Biochemist: The target is the tRNA-splicing endonuclease of Saccharolobus islandicus.

Target sequence: MVKALLVGSKVLIPNVDESRYIYSNGFYGKAIGISKPKGPKDIIRPLELSLIESVYLAKKGLIKVIDKNGEVLEYEKLYEYSSKIINKFDIMYRVYEDLREKGFIVRSGVKYGADFAVYTLGPGLEHAPYVVIAVDIDEEITPHELLSFGRVSHSTRKRLVLALVDRKSESVRYIMFKWVKM

Starting minibinder: IDFSNGDYDAIIYRSLETDNNIAYLAIEKDNYLYTYRFDASDYDLDDDDLVITYEDLEKMELLDVQEFHLGARIKIREGEEDGITYPEFKVVDR

Computed backbone of the complex, before any changes:
């Protein structure tokens, strides 16, 4: 079980060998100062995890998260902490977990204007085949927001997927969107 | 309905939960949202350069027309047609 440190809104794996191990098991996190690793052997610096990744890995028993006082945060406590910091954390985590359990590699989609970038093989081995936005099925969007989802996919040459979260059943459904010119 | 005299943005969408070739196309024009249903097997939806022509629309089934206005909102719901569930964009008045 890998030791990880909660530092503000991120989680740090300070040991480089353990960082490489976690990265090689699913392309989790980013090594500090290394923006374009070609593979696990390029992980020669501590790994930084998002809170979403950290809750998932803690729930799976791959990491043990330690707070500033040296105390272990169980994944339920880390989840509660994260949900106070990130406004749509609950919806994003449901989608993240569902995609990971389906065998996909799931990374941040922020640079695409989305929640996640989703791979089958991994970064550096393929372009991301999809970008994902998590949506609560009970929330409303504007017509412009609906059409703009397609434009995000088109402008990045990625297919956009809406992940519809039903909070009552905790189910996630996936809708592909493609912008076209007429 | 005449889309032939202008450039329009449209969205093709489909459920990834189904194993059929049914897809949908939504177009906004003049404060109306038009939704069409079509057989996607006639199209390469992975083609980044895909263009939908006016003649393509004539082959599609117009499924719904919803007026929307400034401040309108859309819920994404599950609709059902002929025993098939599909993503439905329902305009709601606010």
């Amino acid at each position: 079980m890998v030791k990880a440190l909660l530092v503000g809104s991120k989680v740090l794996i300070p040991n480089v060998d353990e960082s490489r191990y976690i990265y090689s098991n699913g392309f989790y996190g980013k090594a500090i100062g290394i923006s374009k690793p070609k593979g696990p052997k390029d992980i020669i610096r501590p790994l930084e995890l998002s809170l979403i990744e950290s809750v998932y890995l803690a729930k799976k028993g791959l990491i043990k998260v330690i707070d500033k006082n040296g105390e272990v945060l169980e994944y339920e406590k880390l989840y509660e902490y994260s949900s106070k910091i990130i406004n749509k954390f609950d919806i994003m985590y449901r989608v993240y977990e569902d995609l990971r359990e389906k065998g996909f590699i799931v990374r941040s989609g922020v640079k695409y204007g989305a929640d996640f970038a989703v791979y089958t093989l991994g970064p550096g081995l393929e372009h991301a085949p999809y970008v994902v936005i998590a949506v609560d099925i009970d929330e409303e969007i504007t017509p412009h927001e609906l059409l703009s989802f397609g434009r995000v996919s088109h402008s990045t040459r990625k297919r956009l997927v809406l992940a519809l979260v039903d909070r009552k059943s905790e189910s996630v459904r996936y809708i592909m969107f493609k912008w076209v010119k007429m | 309905i005449d889309f032939s005299n202008g450039d329009y943005d449209a969205i093709i969408y489909r459920s990834l939960e189904t194993d059929n070739n049914i897809a949908y196309l939504a177009i906004e024009k003049d404060n109306y949202l038009y939704t069409y249903r079509f057989d996607a097997s006639d199209y390469d939806l992975d083609d980044d350069d895909l263009v939908i022509t006016y003649e393509d629309l004539e082959k599609m089934e117009l499924l719904d027309v919803q007026e929307f206005h400034l401040g309108a909102r859309i819920k994404i719901r599950e609709g059902e047609e002929d025993g098939i569930t599909y993503p439905e964009f329902k305009v709601v008045d606010r």

All structures and binding effects here are computed, not measured.

Suppose the binder takes I12H+R14M+E17Q. What happens to binding?

Structural biologist: I12 rests on target V180, R14 on target M176, and E17 on target R173. Predicted binding decreases, so the starting design remains the incumbent. The replacements keep those contacts and their backbone hydrogen bonds. Polar histidine may suit the valine less well than isoleucine does, but any of the three changes could be responsible.

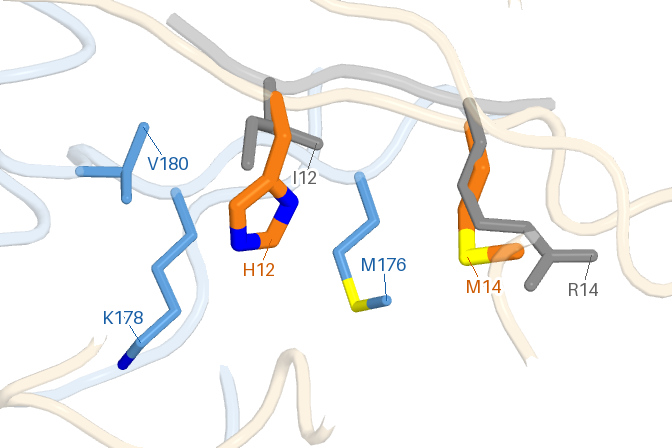
I12H+R14M beside target M176, K178 and V180, with old side chains gray, new ones orange and target residues blue. Each close-up shows one of several predicted models, with close polar atoms joined by dashes; the description keeps to bonds found in a majority of the models.

Biochemist: Is the interaction likely to be reinforced by Y13V+D46Y+V51E?

Structural biologist: Y13 covers target I175 and F177, D46 forms a salt bridge with target R159, and V51 grazes target K181. Binding is predicted to be left as is, and the incumbent stays. V13 reaches only F177, while Y46 trades the bridge for packing against target R159 and M176, so gains may offset losses.

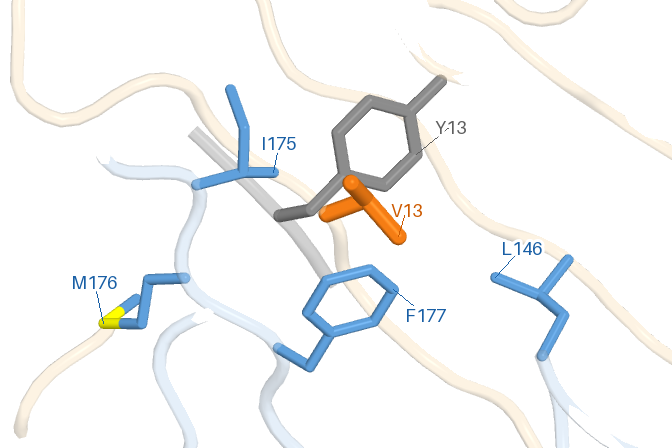
Y13V near target L146, I175, M176 and F177.

Biochemist: Does the I12Y+L50V+R94Y variant enhance binding?

Structural biologist: I12 and L50 share target V180, L50 also meets target K178, and R94 has no steady partner. Modelled binding is unaltered, so nothing carries forward. Y12 lies against target M176 and K178 instead, perhaps making up for the packing that it and the shorter V50 give up.

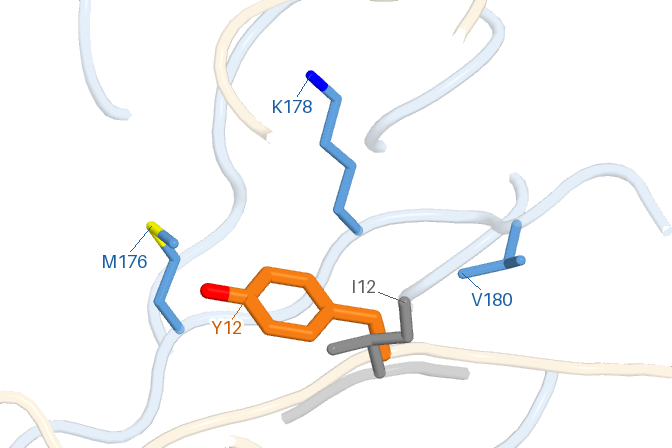
I12Y with target M176, K178 and V180.

Biochemist: Does Y8K+E17D+T85S undermine what the incumbent does well?

Structural biologist: Y8 pairs backbones with target M182, E17 touches target R173 and bonds to the backbone of target Y174, and T85 makes no lasting contact. The variant builds on the incumbent's predicted binding and replaces it. D17 keeps both interactions with a shorter side chain, while K8 only brushes the target's tail. These contacts don't explain the gain.

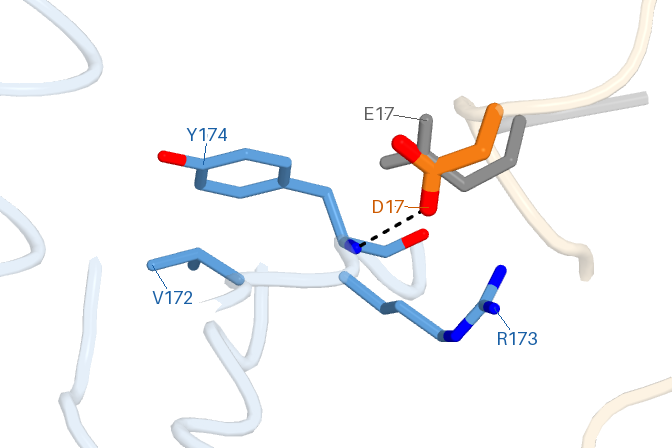
E17D beside target V172, R173 and Y174.

Biochemist: After Y43F+K75L+D93N, does the binder hold on more or less avidly?

Structural biologist: Of these, only K75 steadily touches the target, at D138. Slightly more avidly, by prediction, and all three changes carry forward. L75 spreads along target D138, E139 and E140. Although that loop is acidic, leucine may fit against its backbone and side-chain carbons, but its effect isn't isolated.

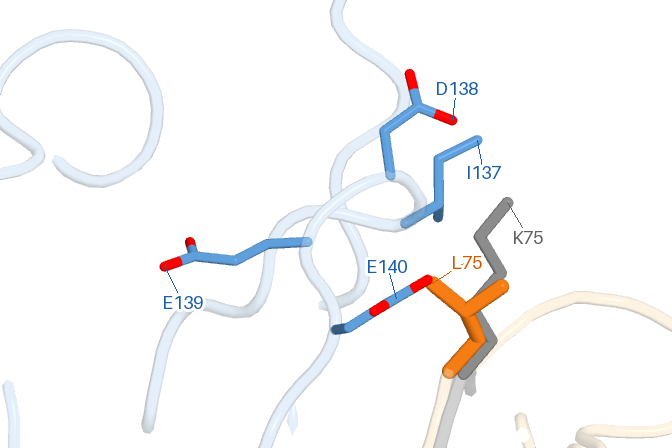
K75L alongside target I137, D138, E139 and E140.

Biochemist: Give me a call on L25I+D64S: keep, cut, or indifferent?

Structural biologist: L25 just reaches target V180, and D64 has no regular target partner. Cut; computed binding worsens. The replacements engage the target no differently. Moving the side-chain branch at 25 might disturb the binder's own packing, though that is conjecture.

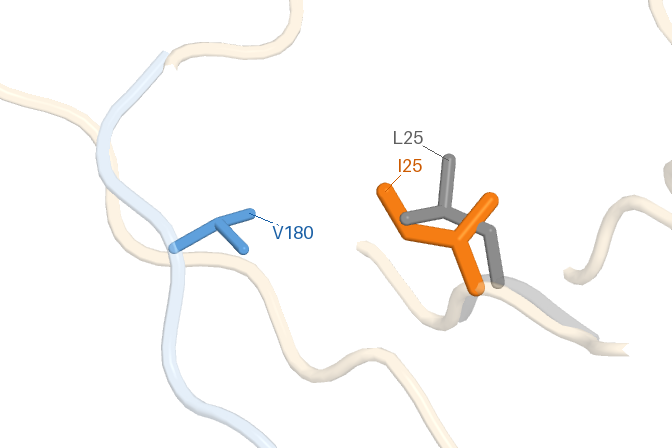
L25I near target V180.

Biochemist: What happens to binding with I12F+D47Y?

Structural biologist: I12 sits on target V180, and the D47 backbone bonds to target K178. Predicted binding stays put, as does the incumbent. F12 packs against K178 instead, and Y47 adds a backbone bond to target R159, while binder A10 loses its bond to V180. Like tyrosine at 12, phenylalanine seems to redistribute contacts without net benefit.

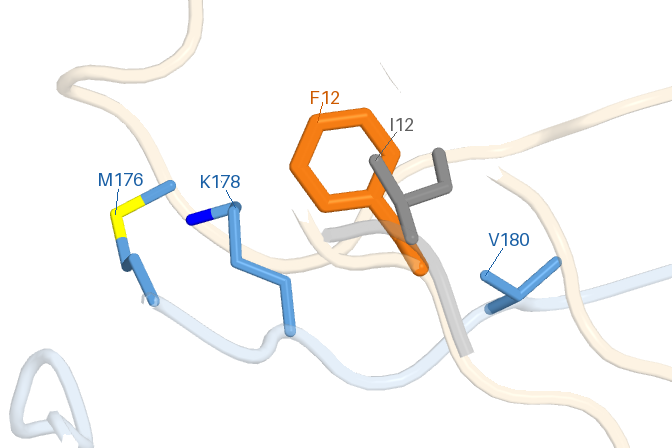
I12F with target M176, K178 and V180.

Biochemist: Is D9I+E78D likely to reinforce the interaction?

Structural biologist: D9 lies against target W179, and E78 forms a salt bridge with target R173. No, the prediction has it undermined, and both changes are dropped. D78 preserves the bridge, whereas I9 leaves W179 for target L147. That shift is a plausible cause, although the shorter acid could also contribute.

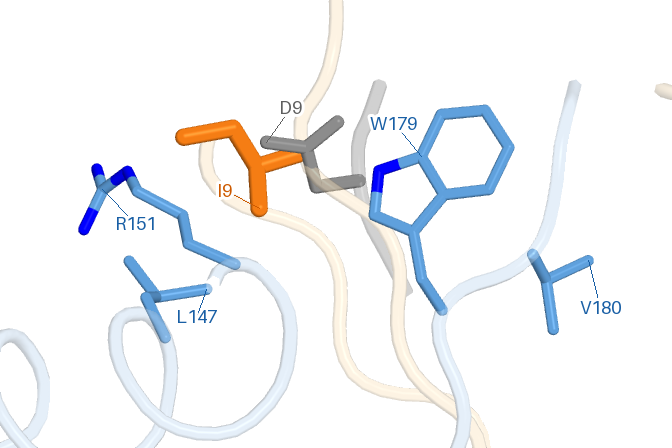
D9I among target L147, R151, W179 and V180.

Biochemist: Does D46E+E78Y enhance binding?

Structural biologist: D46 and E78 pair with target R159 and R173, respectively. No, expected binding is unaltered, and the incumbent stands. E46 retains its salt bridge, while Y78 lies against target L164, R173 and I175. Aromatic packing may substitute for a charge pair on this mixed surface.

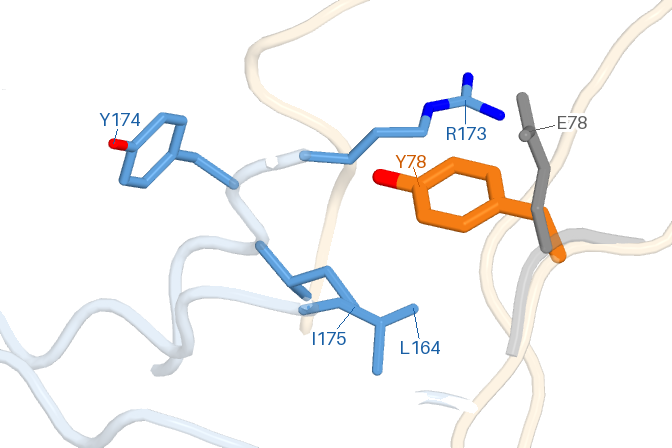
E78Y beside target L164, R173, Y174 and I175.

Biochemist: Does F68L+L70P+E81K undermine the incumbent's hold?

Structural biologist: F68 touches target P143; the other two lack steady target contacts. The variant keeps pace in the predictions but isn't adopted. L68 still reaches P143, suggesting that this contact doesn't require a ring.

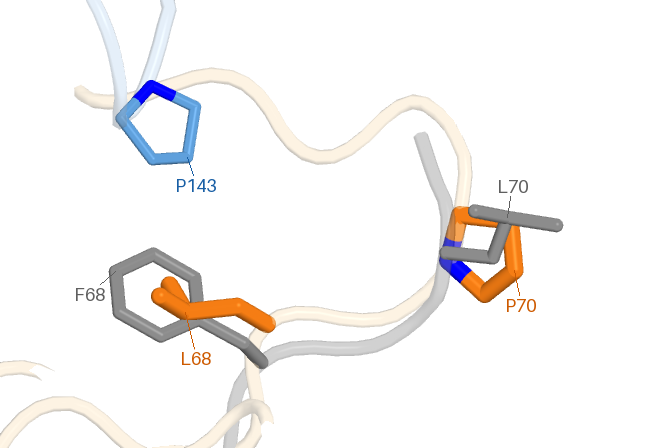
F68L+L70P with target P143.

Biochemist: Is binding more or less avid after K8L+I27Y+P87I?

Structural biologist: In the incumbent, K8 pairs backbones with target M182, I27 leans on that methionine, and P87 meets target I175. Apparently neither; modelled binding is unchanged, so the incumbent stays. All those contacts survive, and L8 adds packing on M182. These sites seem to tolerate different shapes.

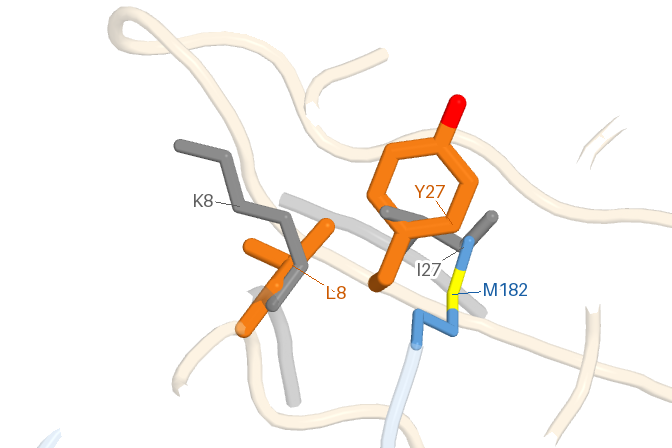
K8L+I27Y around target M182.

Biochemist: Keep, cut, or indifferent on A10V+I52E?

Structural biologist: A10 and I52 both pack against target M182 and pair backbones with target V180 and K181, respectively. Cut; predicted binding worsens. V10 keeps its hydrogen bond but packs on V180 instead, while E52 loses its bond and scarcely reaches M182. Extra bulk at 10, charge at 52, or both may spoil the methionine's nonpolar surroundings.

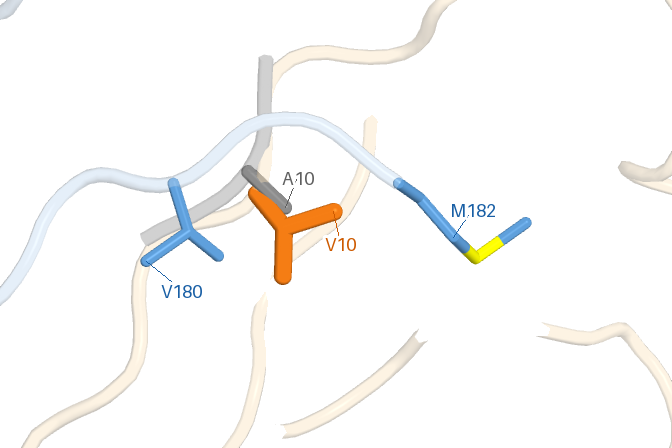
A10V beside target V180 and M182.

Biochemist: Suppose K8V+L16F+R73K goes in. What happens?

Structural biologist: K8 bonds to the backbone of target M182, L16 nestles among target V161, Y174, I175 and M176, and R73 touches target E140 and T142. Computed binding decreases sharply, and the variant is discarded. V8 and K73 preserve their contacts. F16 extends to target F104 and Y130, but neighboring binder D17 loses its hold on target R173 and Y174. The larger ring may displace the loop, though no variant tests it alone.

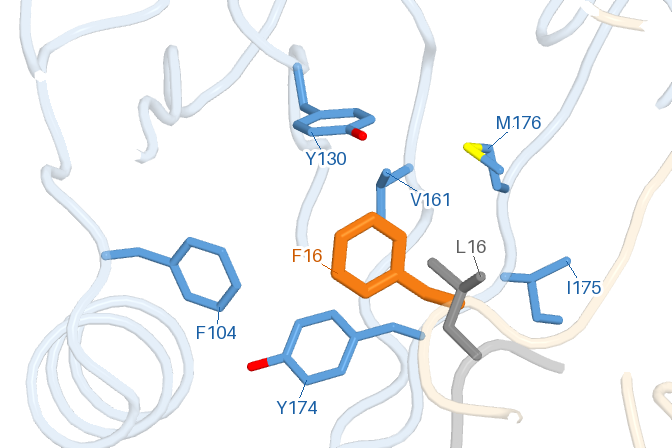
L16F among target F104, Y130, V161, Y174, I175 and M176.

Biochemist: Is the interaction likely to be reinforced by V65I+L70P?

Structural biologist: Neither V65 nor L70 steadily contacts the target. Yes, it is predicted to be slightly reinforced, making this the incumbent. The new residues don't engage the target either, so the effect may come through the binder's fold. L70P also appears in an earlier neutral variant, but with different companions, so neither change earns sole credit.

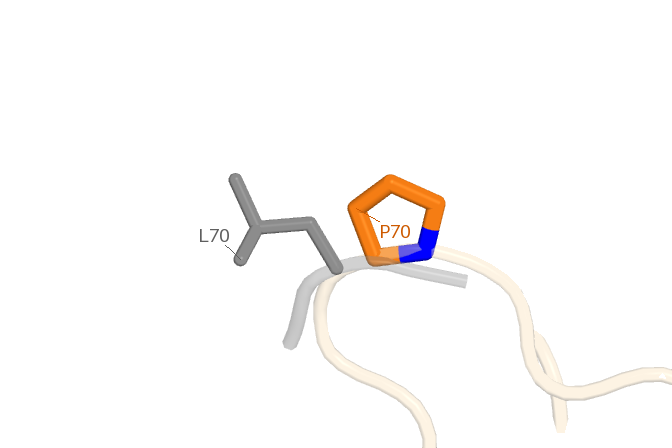
L70P, with no target residue close enough to be drawn.

Biochemist: Does S4V+V51D+I74L enhance binding?

Structural biologist: S4 skims target L147, V51 touches target K181 and M182, and I74 packs against target I141 and L146. No, modelled binding is unaltered, and the incumbent holds. D51 and L74 lose that packing, although L74 keeps its backbone bond to I141. New contacts elsewhere, including binder F3 on target P143, may compensate.

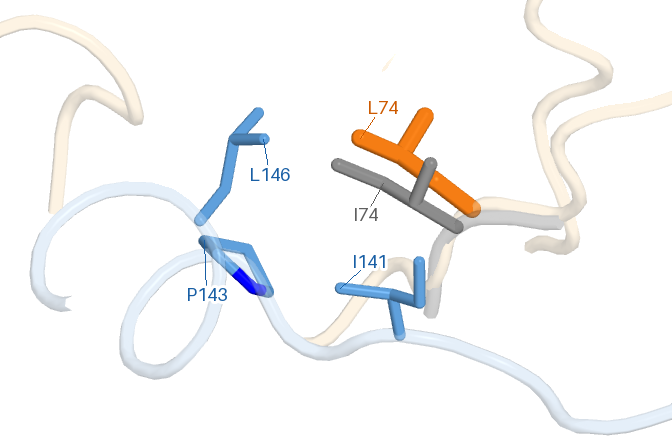
I74L near target I141, P143 and L146.

Biochemist: Does K8Y+I12L+A72Q undermine what the incumbent does well?

Structural biologist: K8 now lies against target W179 and V180, I12 also touches V180, and A72 grazes target P143. Yes, it undermines predicted binding and is set aside. Y8 exchanges that packing for a backbone bond to target M182, L12 keeps its contacts, and Q72 settles on P143. Reversing the earlier Y8K could matter, as could leucine's shape at 12.

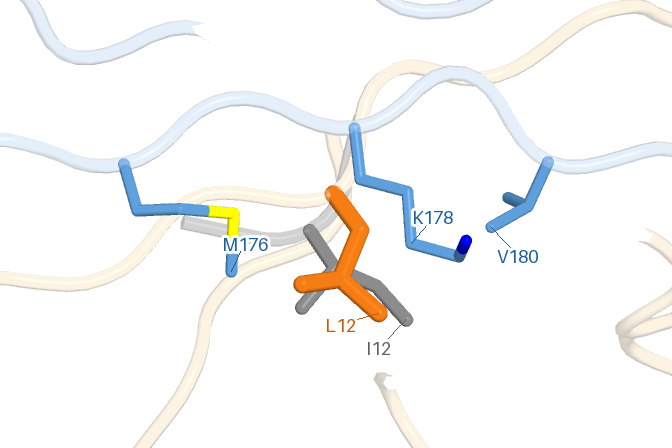
I12L with target M176, K178 and V180.

Biochemist: After S4D+R14G+D47S, is binding more or less avid?

Structural biologist: S4 brushes target L147, R14 lies along target M176, and the D47 backbone bonds to target K178. Less avid, the predictions suggest, so the incumbent stays. D4 has no steady contact, and S47 keeps its bond. G14 still pairs backbones with M176 but has no side chain to cover it, and its flexibility may also loosen the strand.

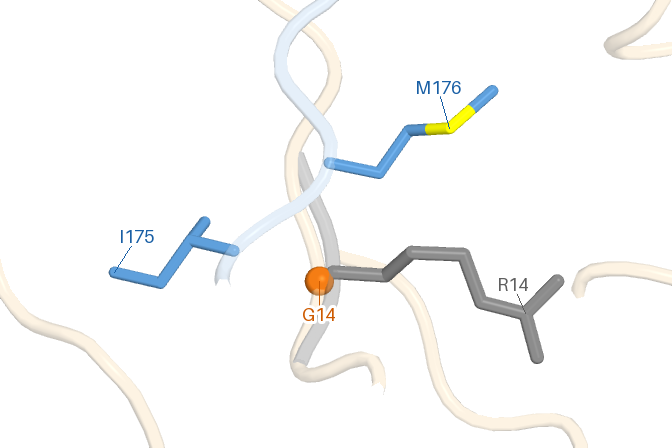
R14G beside target I175 and M176.

Biochemist: Which design comes out best overall?

Structural biologist: The one carrying Y8K+E17D+Y43F+V65I+L70P+K75L+T85S+D93N, which is predicted to bind far better than the start, with a confidently modelled interface.

Its sequence: IDFSNGDKDAIIYRSLDTDNNIAYLAIEKDNYLYTYRFDASDFDLDDDDLVITYEDLEKMELLDIQEFHPGARILIREGEEDGISYPEFKVVNR

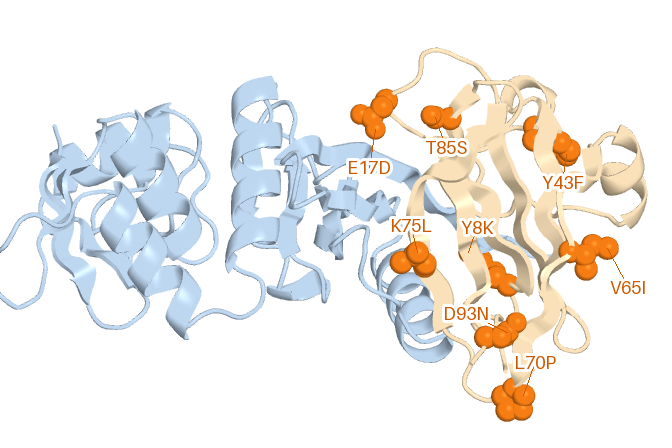
The whole final complex, with the target pale blue, the binder pale orange and side chains that differ from the start as orange spheres.

Biochemist: What does this target want from a binder?

Structural biologist: The predictions favor backbone pairing, with binder positions 10, 12, 14 and 16 running along target V180, K178, M176 and Y174, and binder 52 and 74 bonding to target K181 and I141.

Side-chain preferences are less certain, because every change comes in company. The favored set is a small alanine at 10, isoleucine at 12, arginine at 14, leucine at 16 and aspartate at 17, beside target R173. Nonpolar binder residues at 27, 52 and 57 surround target M182, while those at 74 to 76 cover the region around target I141. Acids at binder 46 and 78 meet target arginines, though tyrosine appears tolerated at either.

Predicted binding suffers most in the variant with a bulky ring at 16. The predictions also argue against variants that put isoleucine at 9, histidine or leucine at 12, methionine or glycine at 14, or isoleucine at 25, or that bring bulk at 10 and charge at 52 next to target M182.